# Shaping a nanobody against a TPR-region protein

The target is a TPR_REGION domain-containing protein from Ecdysozoa.

Target sequence: MEERHGRRTKSVDALKKCEHNADVLLAVAKLFWTERKIRKAREWFQRTVKIDPDFGDAWAFFYKFELLHGSQEEQDLVKKKCLQAEPRHGELWQQVSKDVENWRKRTDEILIELAEKLEIPR

Starting nanobody, numbered sequentially along the chain: QVQLQESGGGLVQPGGSLRLSCAASGDISNFFLMGWYRQSPGKQRELVATIVDDDFTLHVYSVKGRFTISRENAKNAWYLQMNSLKPEDTGVYYCHAIDLGYRNSWGQGTQVTVSS

Folding the sequences together gives this model.
């Protein structure tokens, strides 16, 4: 539906809109996390990656969150969905994915490395 | 598209208080997220406080206990009560909302300066 006319220009505009919303939604997820409202934090992480599956930073925070608070099944599910989404955007994601030493890392390598580096939100 | 307008900013001494208001041009009951961001000199815009899913209020750690977000649906407005202000609270404060269609609305910003 969304890919039928003025695709290049409208796709860029749509992605910018989604990234902007996703930044806000990610911030909300992190706030619920700092409030130790684990169920709500999970809901908002899920909402964030659903609205913008291309947002790598959101996937990495979500994976870190489930590594700390989720069952093995929940951890595996986030990882699987991230691999299917193949995210390409996010300041932190791109710092890892475009590291000179490891140019063009696979999605699972980026996810694991970034989740290791991330700090739990205060 | 709903338009947002902030008011209530200004110059205040450390320890002082300000109350920011965000007036919306339309019915705010259609927003699932409404809140406040600020941009300090030399920094990126950051979330300060938000109301989500009708009743959950969330505040970032640096303002928790000092700032309180609230809303008045009847007036199509929400507010940020800022107490015990510190110089690091200085910045331009923007109100922000997302409606059920995931459309963003941003205000133009109001300056808050905390300086002796």
């Amino acid at each position: 539906m969304e890919e039928r006319h003025g695709r290049r220009t409208k796709s860029v505009d749509a992605l910018k809109k989604c990234e902007h919303n996703a930044d806000v939604l990610l911030a909300v997820a992190k706030l619920f996390w700092t409030e130790r409202k684990i169920r709500k934090a999970r809901e908002w992480f899920q909402r964030t990656v659903k609205i913008d599956p291309d947002f790598g930073d959101a996937w990495a925070f979500f994976y870190k969150f489930e590594l700390l608070h989720g069952s093995q099944e929940e951890q595996d599910l986030v990882k699987k969905k991230c691999l299917q989404a193949e995210p390409r955007h996010g300041e932190l994601w791109q710092q890892v994915s475009k590291d000179v030493e490891n140019w063009r890392k696979r999605t699972d390598e980026i996810l694991i490395e970034l989740a290791e580096k991330l700090e739990i939100p205060r | 598209q709903v338009q947002l307008q902030e008011s209530g900013g200004g110059l205040v001494q450390p320890g002082g208080s300000l109350r920011l208001s965000c007036a919306a041009s339309g019915d705010i009951s259609n927003f699932f997220l409404m809140g406040w961001y600020r941009q300090s000199p030399g920094k990126q815009r950051e979330l300060v406080a938000t109301i989500v899913d009708d009743d959950f209020t969330l505040h970032v750690y640096s303002v928790k206990g000092r700032f309180t977000i609230s809303r008045e649906n009847a007036k199509n407005a929400w507010y940020l009560q800022m107490n015990s202000l510190k110089p690091e609270d200085t910045g331009v404060y923007y109100c922000h909302a997302i409606d059920l269609g995931y459309r963003n609305s941003w205000g133009q910003g109001t300056q808050v300066t905390v300086s002796s």

Every structure and binding effect described here is predicted by computation, and none has been measured.

## CDR2 and CDR3 against the helices

What happens with L58Y, which changes a CDR2 leucine resting on target L31 and F32? The design is a far poorer predicted binder than the starting nanobody, and it has no reliable pose. A plausible reading is that tyrosine's rigid ring is too bulky for this spot on the helix.

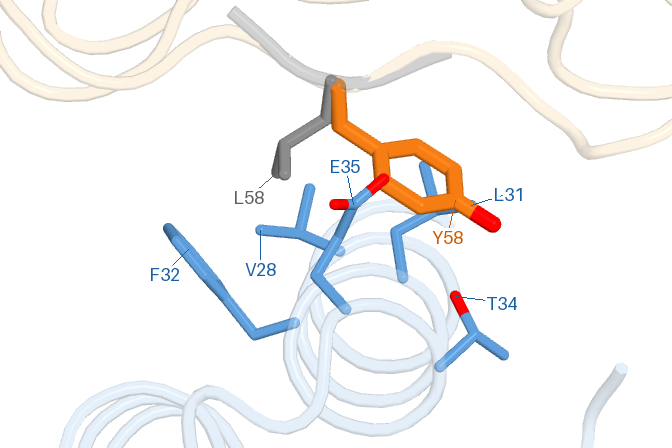
L58Y laid onto the earlier pose near target L31 and F32, with the old side chain gray, the new one orange and target residues blue. Only one of the repeated predictions is pictured each time, with dashes for its possible hydrogen bonds; the discussion ignores those that don't recur across predictions.

How does I98H/Y102E fare in CDR3, where I98 touches target V24, and Y102 lies against target I51 while its backbone hydrogen-bonds to target N21? Predicted binding is weaker, and the pose is uncertain. Both changes put more polar groups against hydrophobic surface, which may be costly, though their effects cannot be separated.

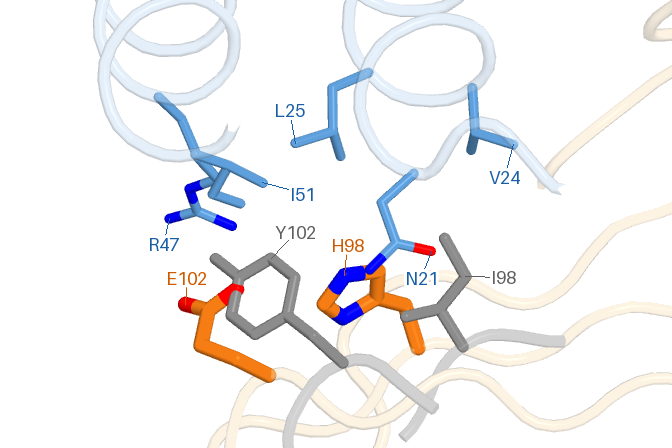
I98H/Y102E with target N21, V24, L25, R47 and I51.

What about F56H/L58Y, replacing both F56, which contacts target F32 and K40, and L58, which contacts target L31 and F32? The pair is predicted to diminish binding sharply, with no dependable placement. L58Y alone already does this, so we learn little about histidine at 56.

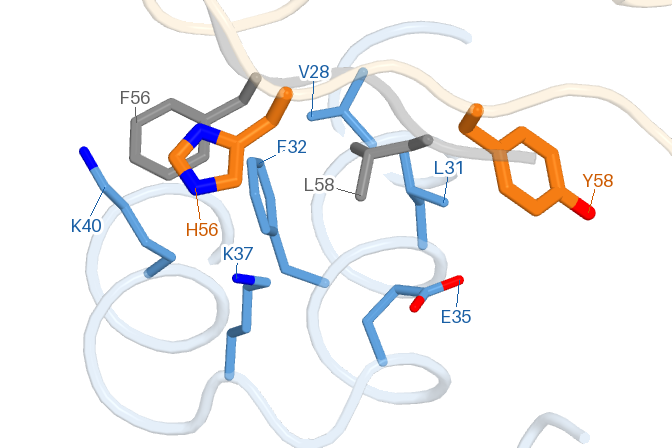
F56H/L58Y near target L31, F32 and K40.

Suppose the design is L58A/N104Q, shortening the leucine on target L31 and F32 and lengthening the CDR3 asparagine that hydrogen-bonds to target N21? This is a better predicted binder and becomes the current lead. A58 still touches target L31 and F32 and adds E35, while Q104 keeps the bond to N21 and reaches the backbone of target H20. The backbone of binder T57 now bonds to target K37, although binder K64 loses its salt bridge to target E35. Alanine may let CDR2 settle closer, and glutamine offers extra reach, but either could account for the gain.

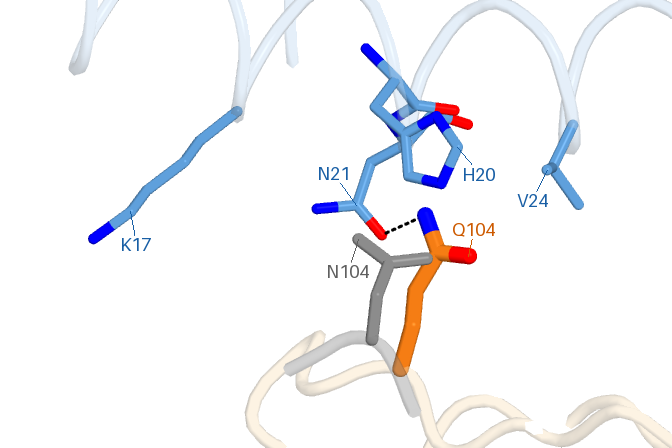
N104Q with target K17, H20, N21 and V24.

## The surface around target F32 and W44

Binder F32, in CDR1, touches target W44, while F56 meets target F32 and K40, and A58 meets target L31, F32 and E35. What does F32M/F56Y/A58K do to them? Predicted binding is much weaker than for the current lead, and no convincing pose emerges. Lysine might seem a natural partner for target E35, but burying its charge beside L31 and F32 could be expensive. The other changes may share the blame.

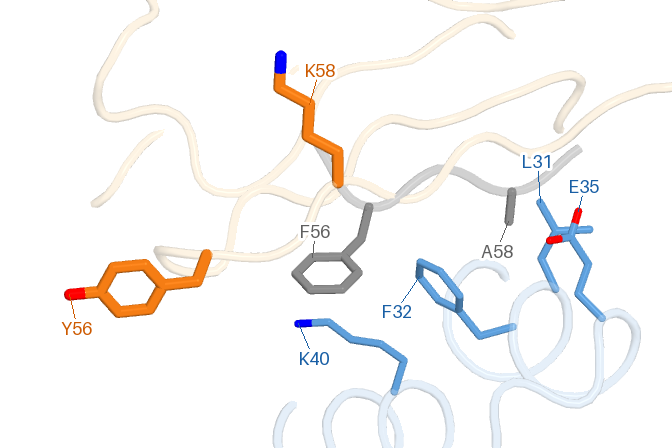
A58K and F56Y laid onto the earlier pose, with target L31, F32, E35 and K40.

How does the interface respond to L33F/V52I, given that L33 contacts target V28 and W44, and V52 contacts target F32 and W44? The result is a much poorer predicted binder that cannot be placed with confidence. Both side chains stay hydrophobic but grow, which suggests there is little spare room around the target's tryptophan.

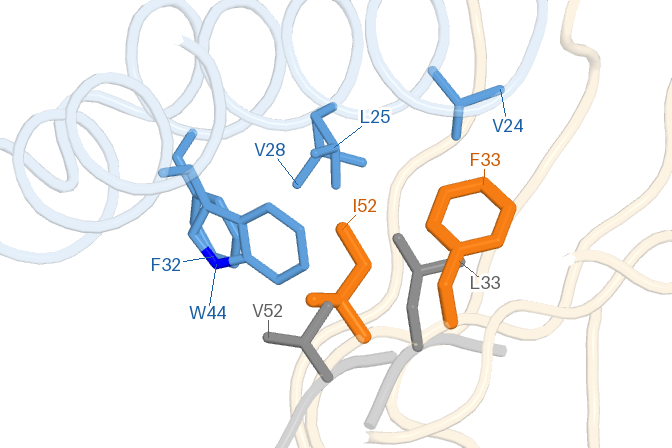
L33F/V52I near target V28, F32 and W44.

What follows from F32V/F56W/A58P, which alters the CDR1 contact with target W44 and the CDR2 contacts with target L31, F32, E35 and K40? It is predicted to diminish binding greatly. The nanobody shifts: V32 only grazes target W44, W56 and P58 find no lasting partners, and framework L47 leaves target A27, V28 and L31. Binder D54 also ends up near the like charge of target E43. Tryptophan's bulk or proline's backbone constraint may unseat CDR2.

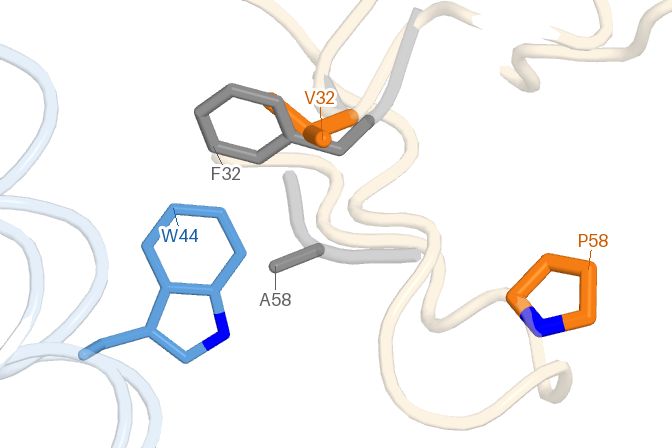
A58P and F32V with target W44, the old binder laid onto the new pose.

What does Y102F do, removing just the hydroxyl from the residue that touches target I51 and bonds through its backbone to target N21? Predicted binding is far weaker, with no trustworthy pose. The contacts do not explain this, since phenylalanine keeps both ring and backbone. The hydroxyl may have a polar role that the current lead's pose does not reveal.

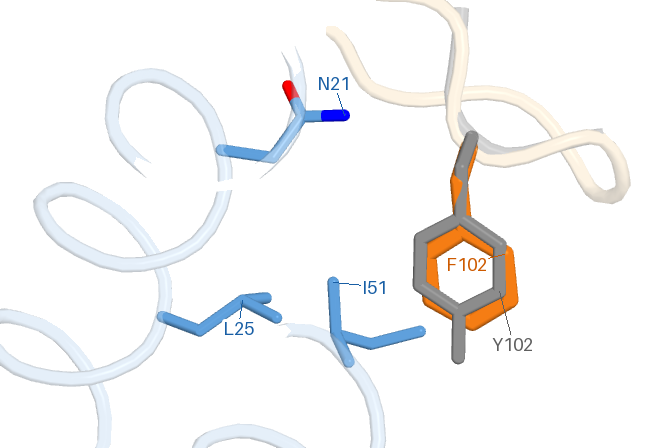
Y102F with target N21, L25 and I51.

Now take L33R/V52S/H96M, where L33 and V52 cover target V28, F32 and W44, and H96 in CDR3 touches target V24. What should we expect? This design is a far poorer predicted binder, and its placement is unresolved. Arginine and serine probably make poor covers for a hydrophobic patch, while the methionine's part is unknown.

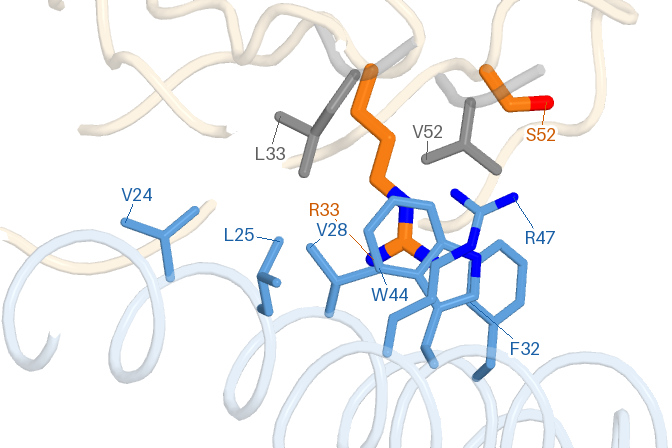
L33R and V52S laid onto the earlier pose near target V28, F32 and W44.

## The N21 helix and the target's lysines

What comes of I98M, changing only the CDR3 isoleucine that touches target V24? It is predicted to boost binding, and this design becomes the current lead. M98 spreads across target N21, V24 and L25, although binder H96 loses touch with V24. With a single change, the credit is clear. Methionine is long, flexible and unbranched, so it can probably follow the helix surface better than isoleucine.

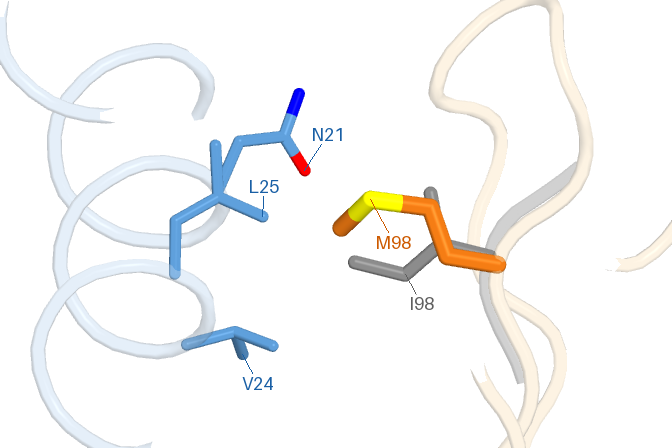
I98M with target N21, V24 and L25.

Binder F32 now touches target W44 and R47, F56 lies on target F32 and K40, and G101 has no regular partner. Where does F32L/F56E/G101R take us? Predicted binding is stronger, so all these changes join the current lead. L32 keeps the contact with target W44, and R101 makes no stable contact. E56 still lies against target F32 and K40 and adds a salt bridge to target K37, while binder D54 takes over from D53 as the partner of K40.

Glutamate seems suited to this edge, since its carbon stem can pack while its tip meets a positive charge. No design isolates it, however, so that remains an inference.

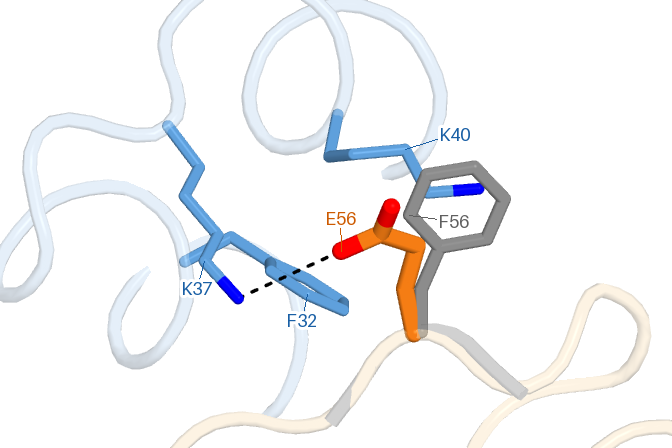
F56E with target F32, K37 and K40.

What is the effect of L33V/Q104G, trimming the leucine on target V24 and W44 and removing the side chain that hydrogen-bonds to target N21? Predicted binding is about the same, and the current lead stays. V33 holds on to target W44, while G104 scarcely reaches N21. Elsewhere, binder T50 meets target F32 and Y102 hydrogen-bonds to target R47. Either the bond from position 104 is worth little or the new contacts offset its loss.

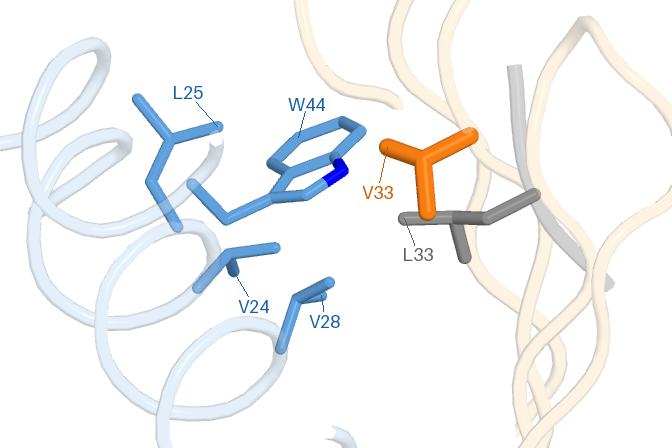
L33V with target V24, L25, V28 and W44.

## The contacts along target V24 to E35

How would you judge A58R/H96F/Q104H, with A58 on target L31, F32 and E35, H96 again on target V24, and Q104 bonded to target N21? It is a much poorer predicted binder, and the pose moves. F96 still touches V24 and H104 rests on N21 without the hydrogen bond, but R58 has no consistent contact. Binder E56 loses target F32, K37 and K40. This release of CDR2 fits the idea that position 58 cannot house a long, charged side chain, though arginine is not tested alone.

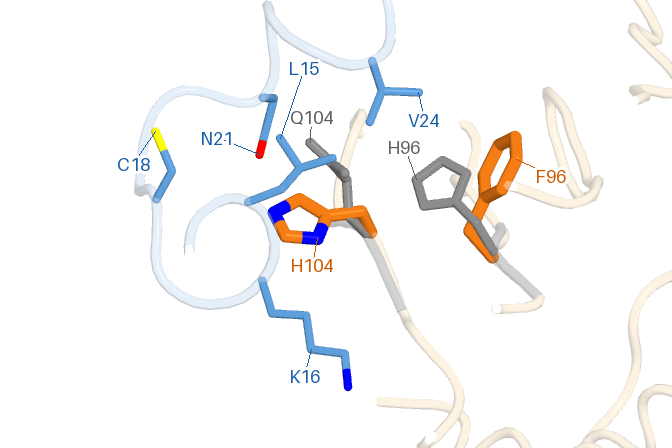
Q104H and H96F near target N21 and V24, the old binder laid onto the new pose.

And V52T/A58L, which puts a hydroxyl where valine meets target F32 and W44, and restores leucine where alanine meets target L31, F32 and E35? Predicted binding is essentially unchanged, so neither change is kept. T52 retains valine's partners, probably because its shape is so similar, and L58 touches target L31 and F32 but not E35. Binder Y102 bonds to target R47 here too, while binder L47 loses target A27 and V28. Leucine thus appears tolerable at 58, which cautions against crediting alanine alone for the earlier gain.

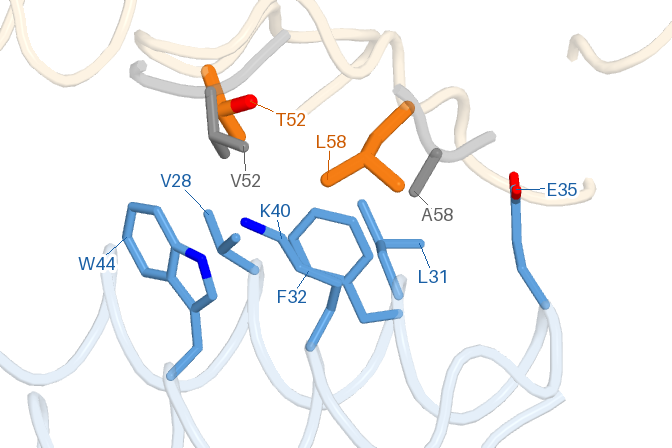
V52T/A58L near target L31, F32, E35 and W44.

What does V52N/H96N/Y102L bring, when V52 contacts target F32 and W44, H96 contacts target V24, and Y102 touches target L25 and I51 and bonds through its backbone to N21? It is predicted to diminish binding severely, leaving no credible pose. Asparagine probably matches valine's shape less well than threonine does, and losing the tyrosine could be enough in itself, as Y102F suggests.

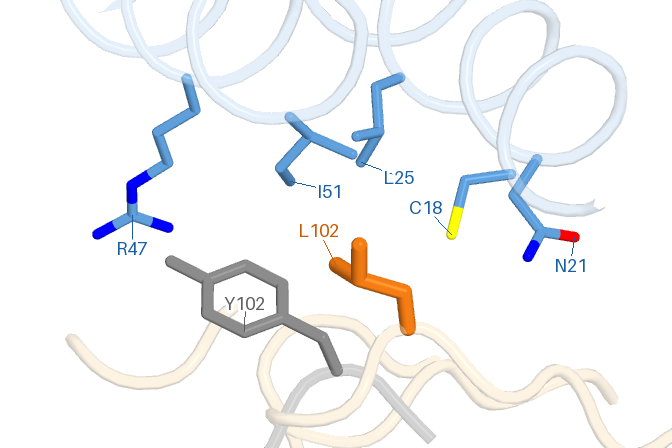
Y102L near target N21, L25, R47 and I51.

What does L33V do by itself, shortening the side chain that touches target V24 and W44? Predicted binding holds roughly level, and the current lead keeps L33. V33 stays on target W44 and exchanges V24 for V28, so a smaller aliphatic residue seems sufficient. Since L33V/Q104G is also neutral, the glutamine at 104 appears to contribute little in this setting.

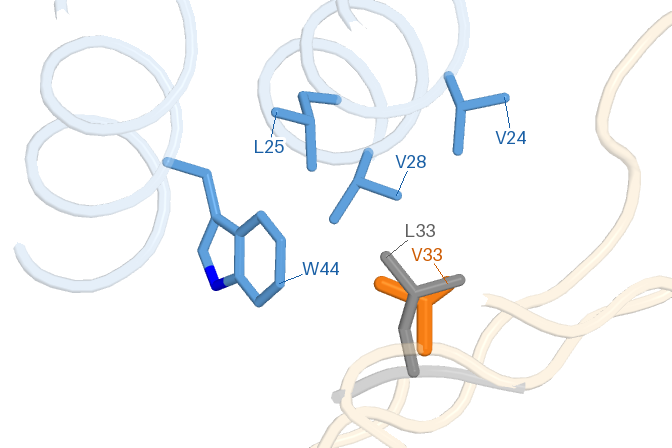
L33V on its own, with target V24, L25, V28 and W44.

## The interface as a whole

The best design carries F32L/F56E/L58A/I98M/G101R/N104Q. It is a far better predicted binder than the starting nanobody, and its modelled interface is confident.

Final sequence: QVQLQESGGGLVQPGGSLRLSCAASGDISNFLLMGWYRQSPGKQRELVATIVDDDETAHVYSVKGRFTISRENAKNAWYLQMNSLKPEDTGVYYCHAMDLRYRQSWGQGTQVTVSS

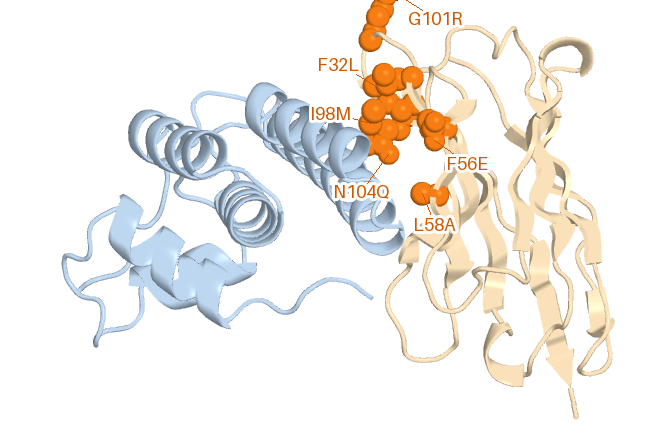
The final complex, with the target pale blue, the binder pale orange and the side chains that differ from the start as orange spheres.

The predictions favor modestly sized side chains over the target's hydrophobic face of V24, V28, L31, F32 and W44. On the binder, that means leucine or valine at 33, valine or threonine at 52, and alanine or leucine at 58, supported by L32 and by framework L47 and V60. In CDR3 they favor flexible methionine at 98, against target N21 and V24, and tyrosine at 102, against target L25 and I51. Position 104 looks more forgiving.

At the positively charged rim, they favor acidic residues, with binder D53 facing target R47, D54 facing K40 and E56 facing K37.

The clearest things to avoid are tyrosine at 58 and loss of the hydroxyl at 102, each predicted to weaken binding greatly on its own. Charged residues or proline at 58, larger side chains at 33 and 52, and arginine at 33 also look unfavorable, though that evidence comes only from combined changes.